Student: One cysteine stands out in this target, the second of a closely spaced pair surrounded by acidic residues. The target is a NifU family protein from Streptosporangiales bacterium, or possibly one domain of it.

Target: MKPSQAELDDLLAPMREALRADGADVEVLDWDDQSLSVRLVLESVDCEECVLPRASLEQTMLTMLQPGYTGLQDVRLTDPRESGSRA

Starting minibinder: QQQQEEEEEFLAAAMNIMRYLFESGDIEALFEFIEEVLEEVFPEDKSEKARKSLARWIQLLLQAAAPNAKDDEIRRQAFAPAIDHLKAFLERR

In silico complex, binder last:
Amino acid sequence: MKPSQAELDDLLAPMREALRADGADVEVLDWDDQSLSVRLVLESVDCEECVLPRASLEQTMLTMLQPGYTGLQDVRLTDPRESGSRA
Amino acid sequence: QQQQEEEEEFLAAAMNIMRYLFESGDIEALFEFIEEVLEEVFPEDKSEKARKSLARWIQLLLQAAAPNAKDDEIRRQAFAPAIDHLKAFLERR
């Protein structure tokens, strides 16, 4: 019972609009009945303070999506700000 | 020795008004009120972009919760973390 890609894109649209106003975005990596994995895109970010920390974004997305994403229990955001690209 | 009682009283009253506006369903008034609250507590120039961006994030949280306003727990989960982050970010220390 996972949403279709089109349904997921509709559910994410308000969040993407807010992120794009700050020069950021999200990219969907994968999703199923209970979980969503996304990556935070920061290529053109103008205001680093404007983009919430990873945990807050994950909680915001979970709350934002649950009304239309029945059964969603977990959102995992891959956040380049946490220096995960370096060892 | 910071005297923040006036700011805390202001924020507490503002949160009560935001809750009433949210429950009334007047979402446009709620978003305008949130922006006014943020303007009141932000220092002038340095944080204007952050203030506007945070108001949009609070708008997103409240819009996501509005279709299911019957569930206060979902609304609290959306509201509390953003408000706590806002308070910590906006304090002028």

Tutor: That is the target's Cys50. All the structures and outcomes we discuss are computed predictions, plausible but untested by experiment.

Student: What does Lys49Arg/Phe89Gln do to the binder?

Tutor: Predicted binding is about the same, so the start remains the working design. Neither version docks reliably enough to reveal contacts.

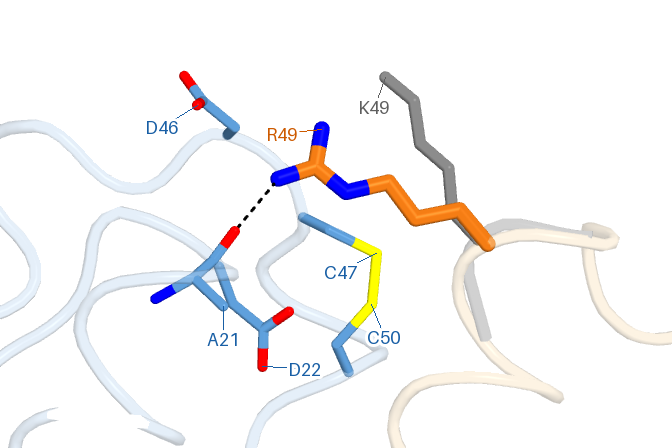
Lys49Arg near target Asp22, Asp46 and Cys50, with the old side chain gray, the new orange and target residues blue. Here and below, any dashes link polar atoms that lie close in one sampled model; the description keeps to bonds found in a majority of the models.

Student: And Ala29Glu/Gln77Val/Pro81Thr/Phe89Gln?

Tutor: This mutant is predicted to improve binding and becomes the working design. It now docks, with Val77 and Thr81 of helix 4 grazing the target around Gln59, while Glu29 and Gln89 make no lasting contact. Removing a proline may steady that helix, though no change is isolated.

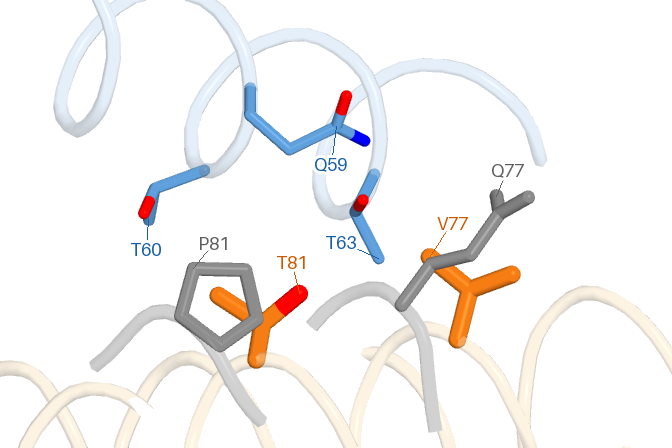
Pro81Thr and Gln77Val beside target Gln59, Thr60 and Thr63.

Student: What about Lys49Arg/Trp57Gln/Ala64Phe/Asn68Tyr?

Tutor: It is predicted to be very damaging, leaving no dependable docking. In the working design, Trp57 of helix 3 lies against the target's Met15, Ala18, Leu19, Leu52, Leu57 and Thr60. A smaller, polar glutamine probably covers that largely hydrophobic patch poorly.

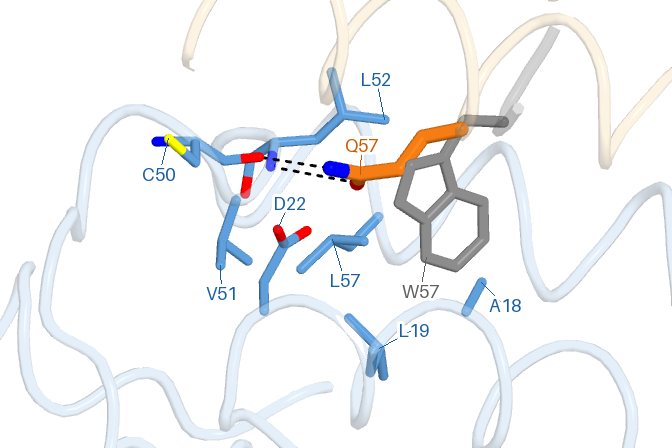
Trp57Gln among target Ala18, Leu19, Leu52 and Leu57.

Student: Lys49Arg alone?

Tutor: Predicted binding is stronger, and we keep it. The helix 3 lysine already pairs with target Asp46 and touches Cys47. Arginine does both, reaches Cys50 and hydrogen-bonds to Ala21's backbone, probably thanks to its broader charged tip. The earlier mutant combining it with Phe89Gln may have lacked a docked arrangement to refine.

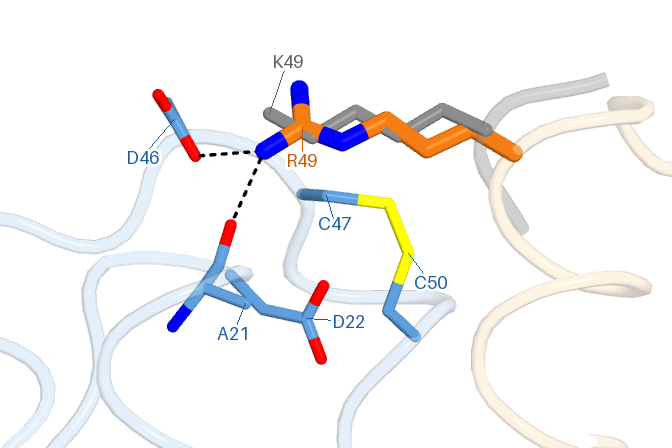
Lys49Arg with target Ala21, Asp46, Cys47 and Cys50.

Student: How does Ser53Ile/Leu54Lys/Trp57Ile fare?

Tutor: It is predicted to destabilize the complex severely, and its placement becomes uncertain. Isoleucine cannot make Ser53's hydrogen bond to target Asp22 or match the tryptophan's breadth. Lys54 also puts charge where leucine brushes target Leu52. Any of these could matter.

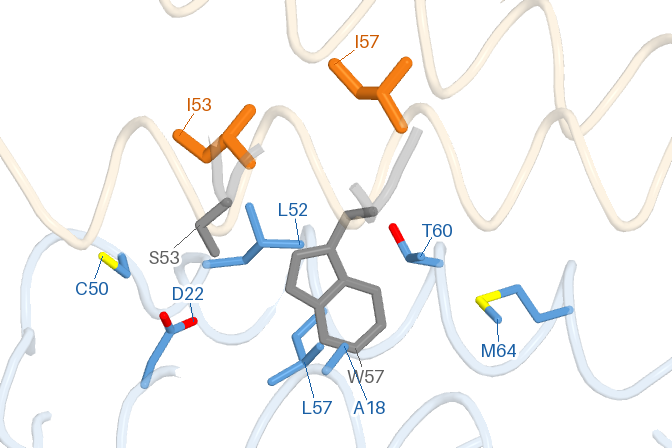
Trp57Ile and Ser53Ile overlaid on the earlier pose, near target Asp22, Cys50 and Leu52.

Student: Leu60Val/Thr81Asn?

Tutor: Predicted binding is far weaker, with no trustworthy docking. Leu60 of helix 3 rests on target Met64, while Thr81 only skims the target. Valine may be too short, and it suits helices less well.

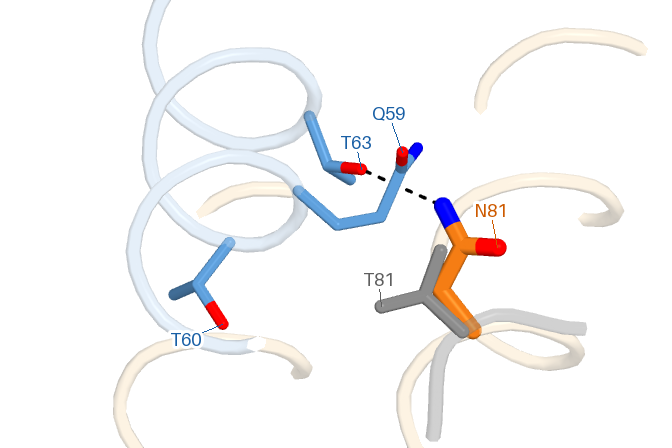
Thr81Asn near target Gln59, Thr60 and Thr63.

Student: What happens with Ala50Pro/Ala64His/Asn68Tyr?

Tutor: It is predicted to stabilize the complex, so all three changes stay. In helix 3, Pro50 meets target Cys47 and Cys50, where alanine meets Glu49 and Cys50. His64 keeps alanine's contact with target Met64, hydrogen-bonds to its backbone and reaches Pro67, which loop residue Tyr68 touches more fully than asparagine does. Arg49 trades its bond to target Ala21 for a salt bridge with Asp22. Together these gains seem to outweigh the loss of Ser47's hydrogen bonds to target Glu49.

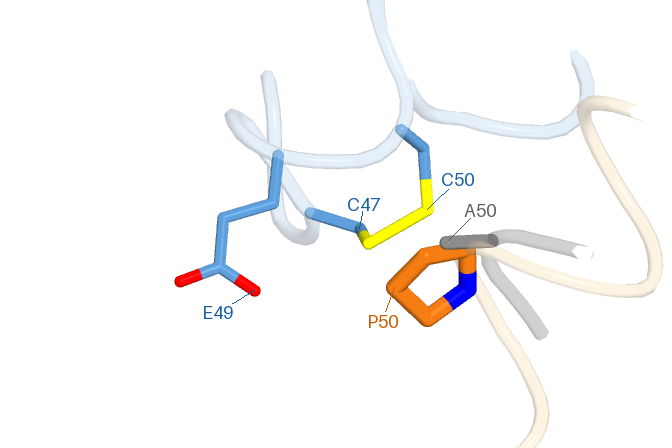
Ala50Pro beside target Cys47, Glu49 and Cys50.

Student: And Leu54Phe/Arg56Ala/Leu60Ser?

Tutor: That is expected to hurt badly, and no clear binding mode survives. Alanine cannot supply Arg56's salt bridge from helix 3 to target Asp22, and small, polar serine is a poor substitute for leucine against target Pro14 and Met64. Phe54's part is unclear.

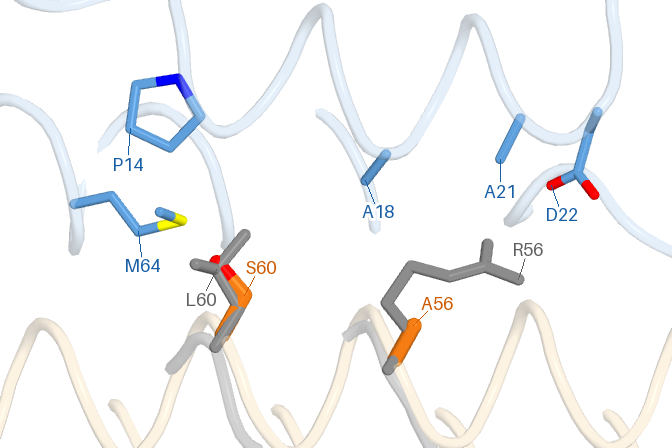
Leu60Ser and Arg56Ala near target Pro14, Ala18, Asp22 and Met64.

Student: Leu60Phe/His64Ile/Tyr68Lys?

Tutor: It is predicted to impair binding greatly. The binder shifts, with Phe60 leaving target Met64 for Met15 and Thr60, and positions 64 and 68 both releasing target Pro67. Arg49 also loses target Asp22. New contacts form, but apparently do not compensate.

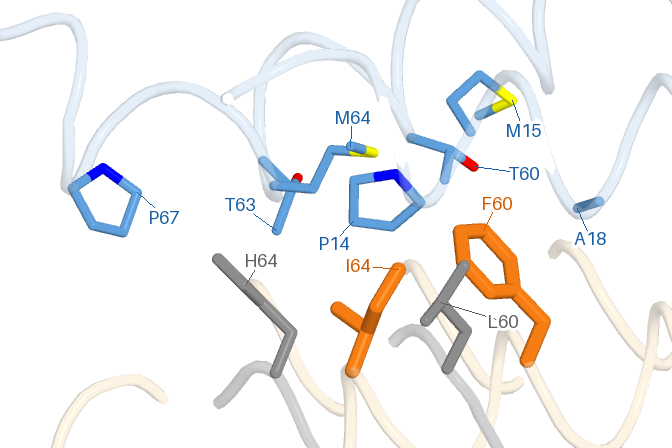
Leu60Phe and His64Ile with target Pro14, Met15, Met64 and Pro67.

Student: What does Val77Ala do?

Tutor: It is predicted to be tolerated but no better, so valine stays. Contact with target Thr63 fades and His64 slips off target Pro67, suggesting that neither contact is decisive.

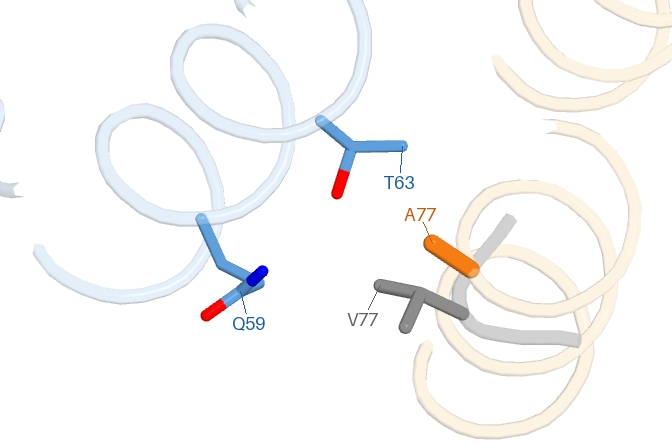
Val77Ala near target Gln59 and Thr63.

Student: How about Arg49Asn/Arg56Tyr/Trp57Val?

Tutor: Predicted binding is much weaker, and the docking is no longer credible. Neutral replacements cannot form the arginines' salt bridges to target Asp22 and Asp46, and valine is small for the hydrophobic patch. Their shares cannot be separated.

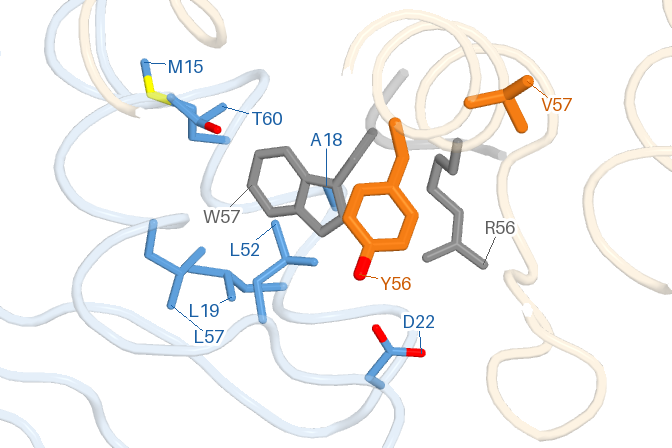
Trp57Val and Arg56Tyr overlaid on the earlier pose, near target Met15, Leu19 and Asp22.

Student: Trp57Lys/Leu61Ser/His64Phe?

Tutor: This is predicted to be severely damaging, with no settled placement. Lysine would bring charge into the hydrophobic patch, and serine shortens Leu61, which reaches target Thr60 and Thr63 from helix 3. Phenylalanine also lacks histidine's hydrogen-bonding ring.

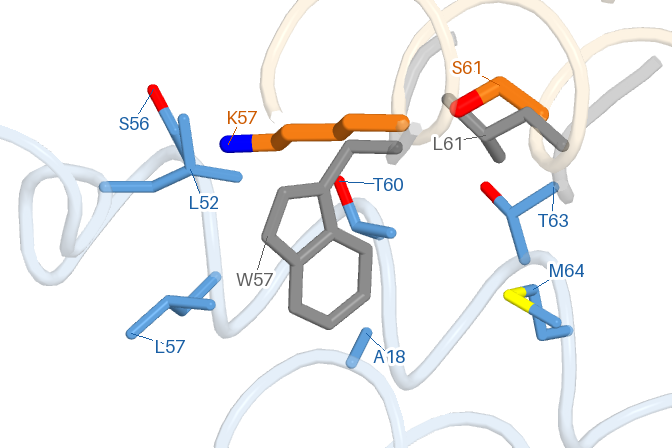
Trp57Lys and Leu61Ser overlaid on the earlier pose, near target Leu52, Thr60 and Thr63.

Student: And Arg49Trp?

Tutor: This single change is predicted to impair binding sharply, and reliable docking disappears. A bulky, neutral ring cannot bridge target Asp22 and Asp46, so the position probably needs a flexible, positive side chain.

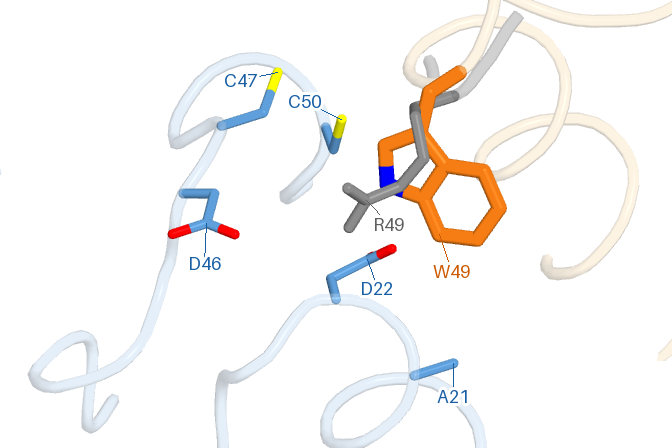
Arg49Trp beside target Asp22, Asp46 and Cys47.

Student: What comes of Ala69Pro/His85Val?

Tutor: It is predicted to be highly advantageous and becomes the working design. In helix 4, Val85 keeps histidine's contact with target Leu52 but gives up Ser56 and a hydrogen bond to Thr60. Meanwhile binder Thr81 and Asp84 settle against target Gln59, Asp84 with a hydrogen bond. The smaller valine may let the helix seat better, or Pro69, which stays off the target, may stiffen its loop.

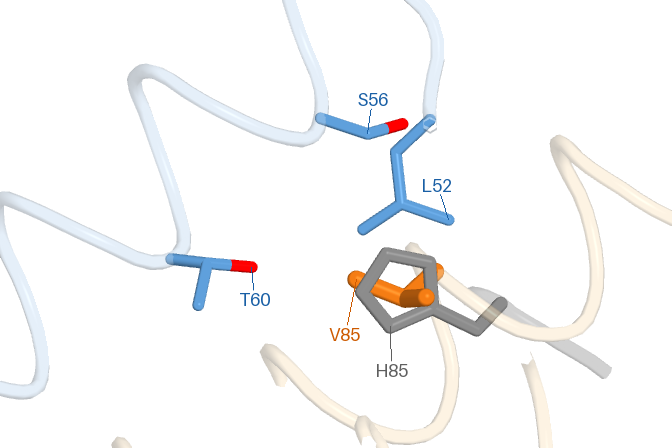
His85Val near target Leu52, Ser56 and Thr60.

Student: Leu61Ala/Arg92Gly?

Tutor: Predicted binding drops steeply. Leu61 spans target Thr60, Thr63 and Met64, whereas alanine only grazes Met64. Late in helix 4, glycine loses Arg92's contact with target Pro53 and its hydrogen bond to Val51's backbone. Asp84's bond to target Gln59 goes too. Any relief of repulsion between Arg92 and target Arg81 seems insufficient.

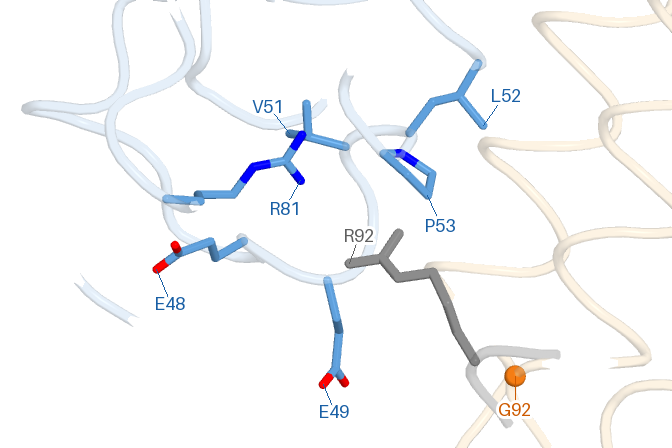
Arg92Gly near target Val51, Pro53 and Arg81.

Student: What about Leu21Tyr/Lys70Asn/Arg93Gln?

Tutor: It is expected to hurt considerably, so we drop it. These positions, in helix 1 and loops, have no persistent target contact before or after. Gln89 leaves target Leu52 while other contacts appear, so the interface does not explain the result.

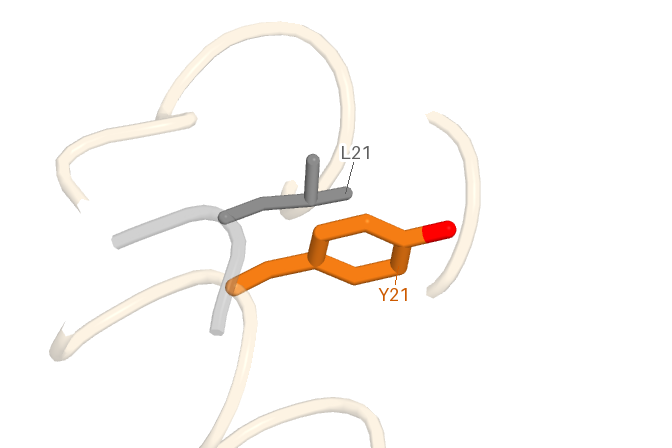
Leu21Tyr, with no target residue close enough to draw.

Student: And Arg56Tyr/Leu60Tyr?

Tutor: Predicted binding is weaker, and the working design stands. Tyr60 keeps leucine's contacts with target Pro14 and Met64. Tyr56 touches target Ala18 but cannot form the salt bridge to Asp22, and Arg49 loses that partner too. The unpaired aspartate is a plausible cause.

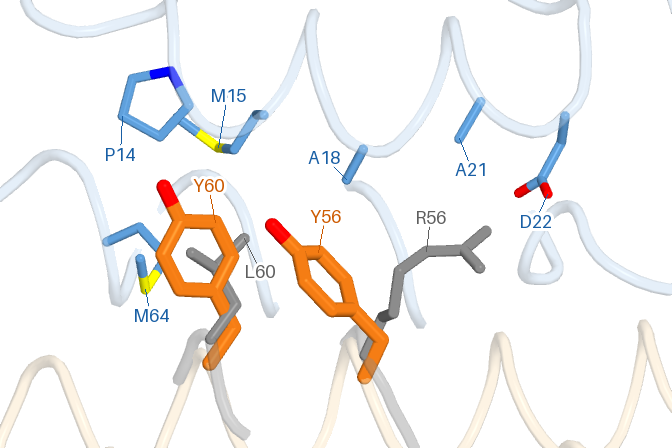
Leu60Tyr and Arg56Tyr near target Pro14, Ala18, Asp22 and Met64.

Student: Which design is best overall?

Tutor: The one completed by Ala69Pro/His85Val, predicted to bind far better than the start. It also carries Ala29Glu, Lys49Arg, Ala50Pro, Ala64His, Asn68Tyr, Gln77Val, Pro81Thr and Phe89Gln.

Final design: QQQQEEEEEFLAAAMNIMRYLFESGDIEELFEFIEEVLEEVFPEDKSERPRKSLARWIQLLLQHAAPYPKDDEIRRVAFATAIDVLKAQLERR

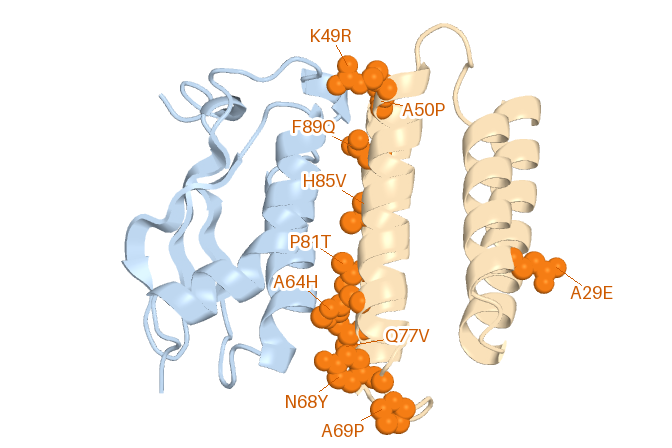
The whole final complex, target pale blue and binder pale orange, with side chains differing from the start as orange spheres.

Student: So what does this target want?

Tutor: The predictions favor a helix 3 that pairs positive charge with a hydrophobic face. Binder Arg49 and Arg56 meet the target's acidic patch at Asp22 and Asp46, with small, polar Ser53 bonding to Asp22 and Cys50's backbone, and Pro50 against the cysteines. Broad Trp57 covers the patch around target Met15, Leu19 and Leu52, while Leu60, Leu61 and His64 gather around target Met64.

Helix 4 adds compact Val85 against target Leu52, polar Thr81 and Asp84 beside Gln59, and Arg92 bonding to Val51's backbone. Position 77 tolerates alanine.

The predictions argue against removing the positive charge at binder positions 49 or 56, replacing Trp57, or shrinking Leu60 or Leu61. Aromatic rings at position 60 also appear only in weaker mutants. Of these warnings, only the one for position 49 rests on a single change.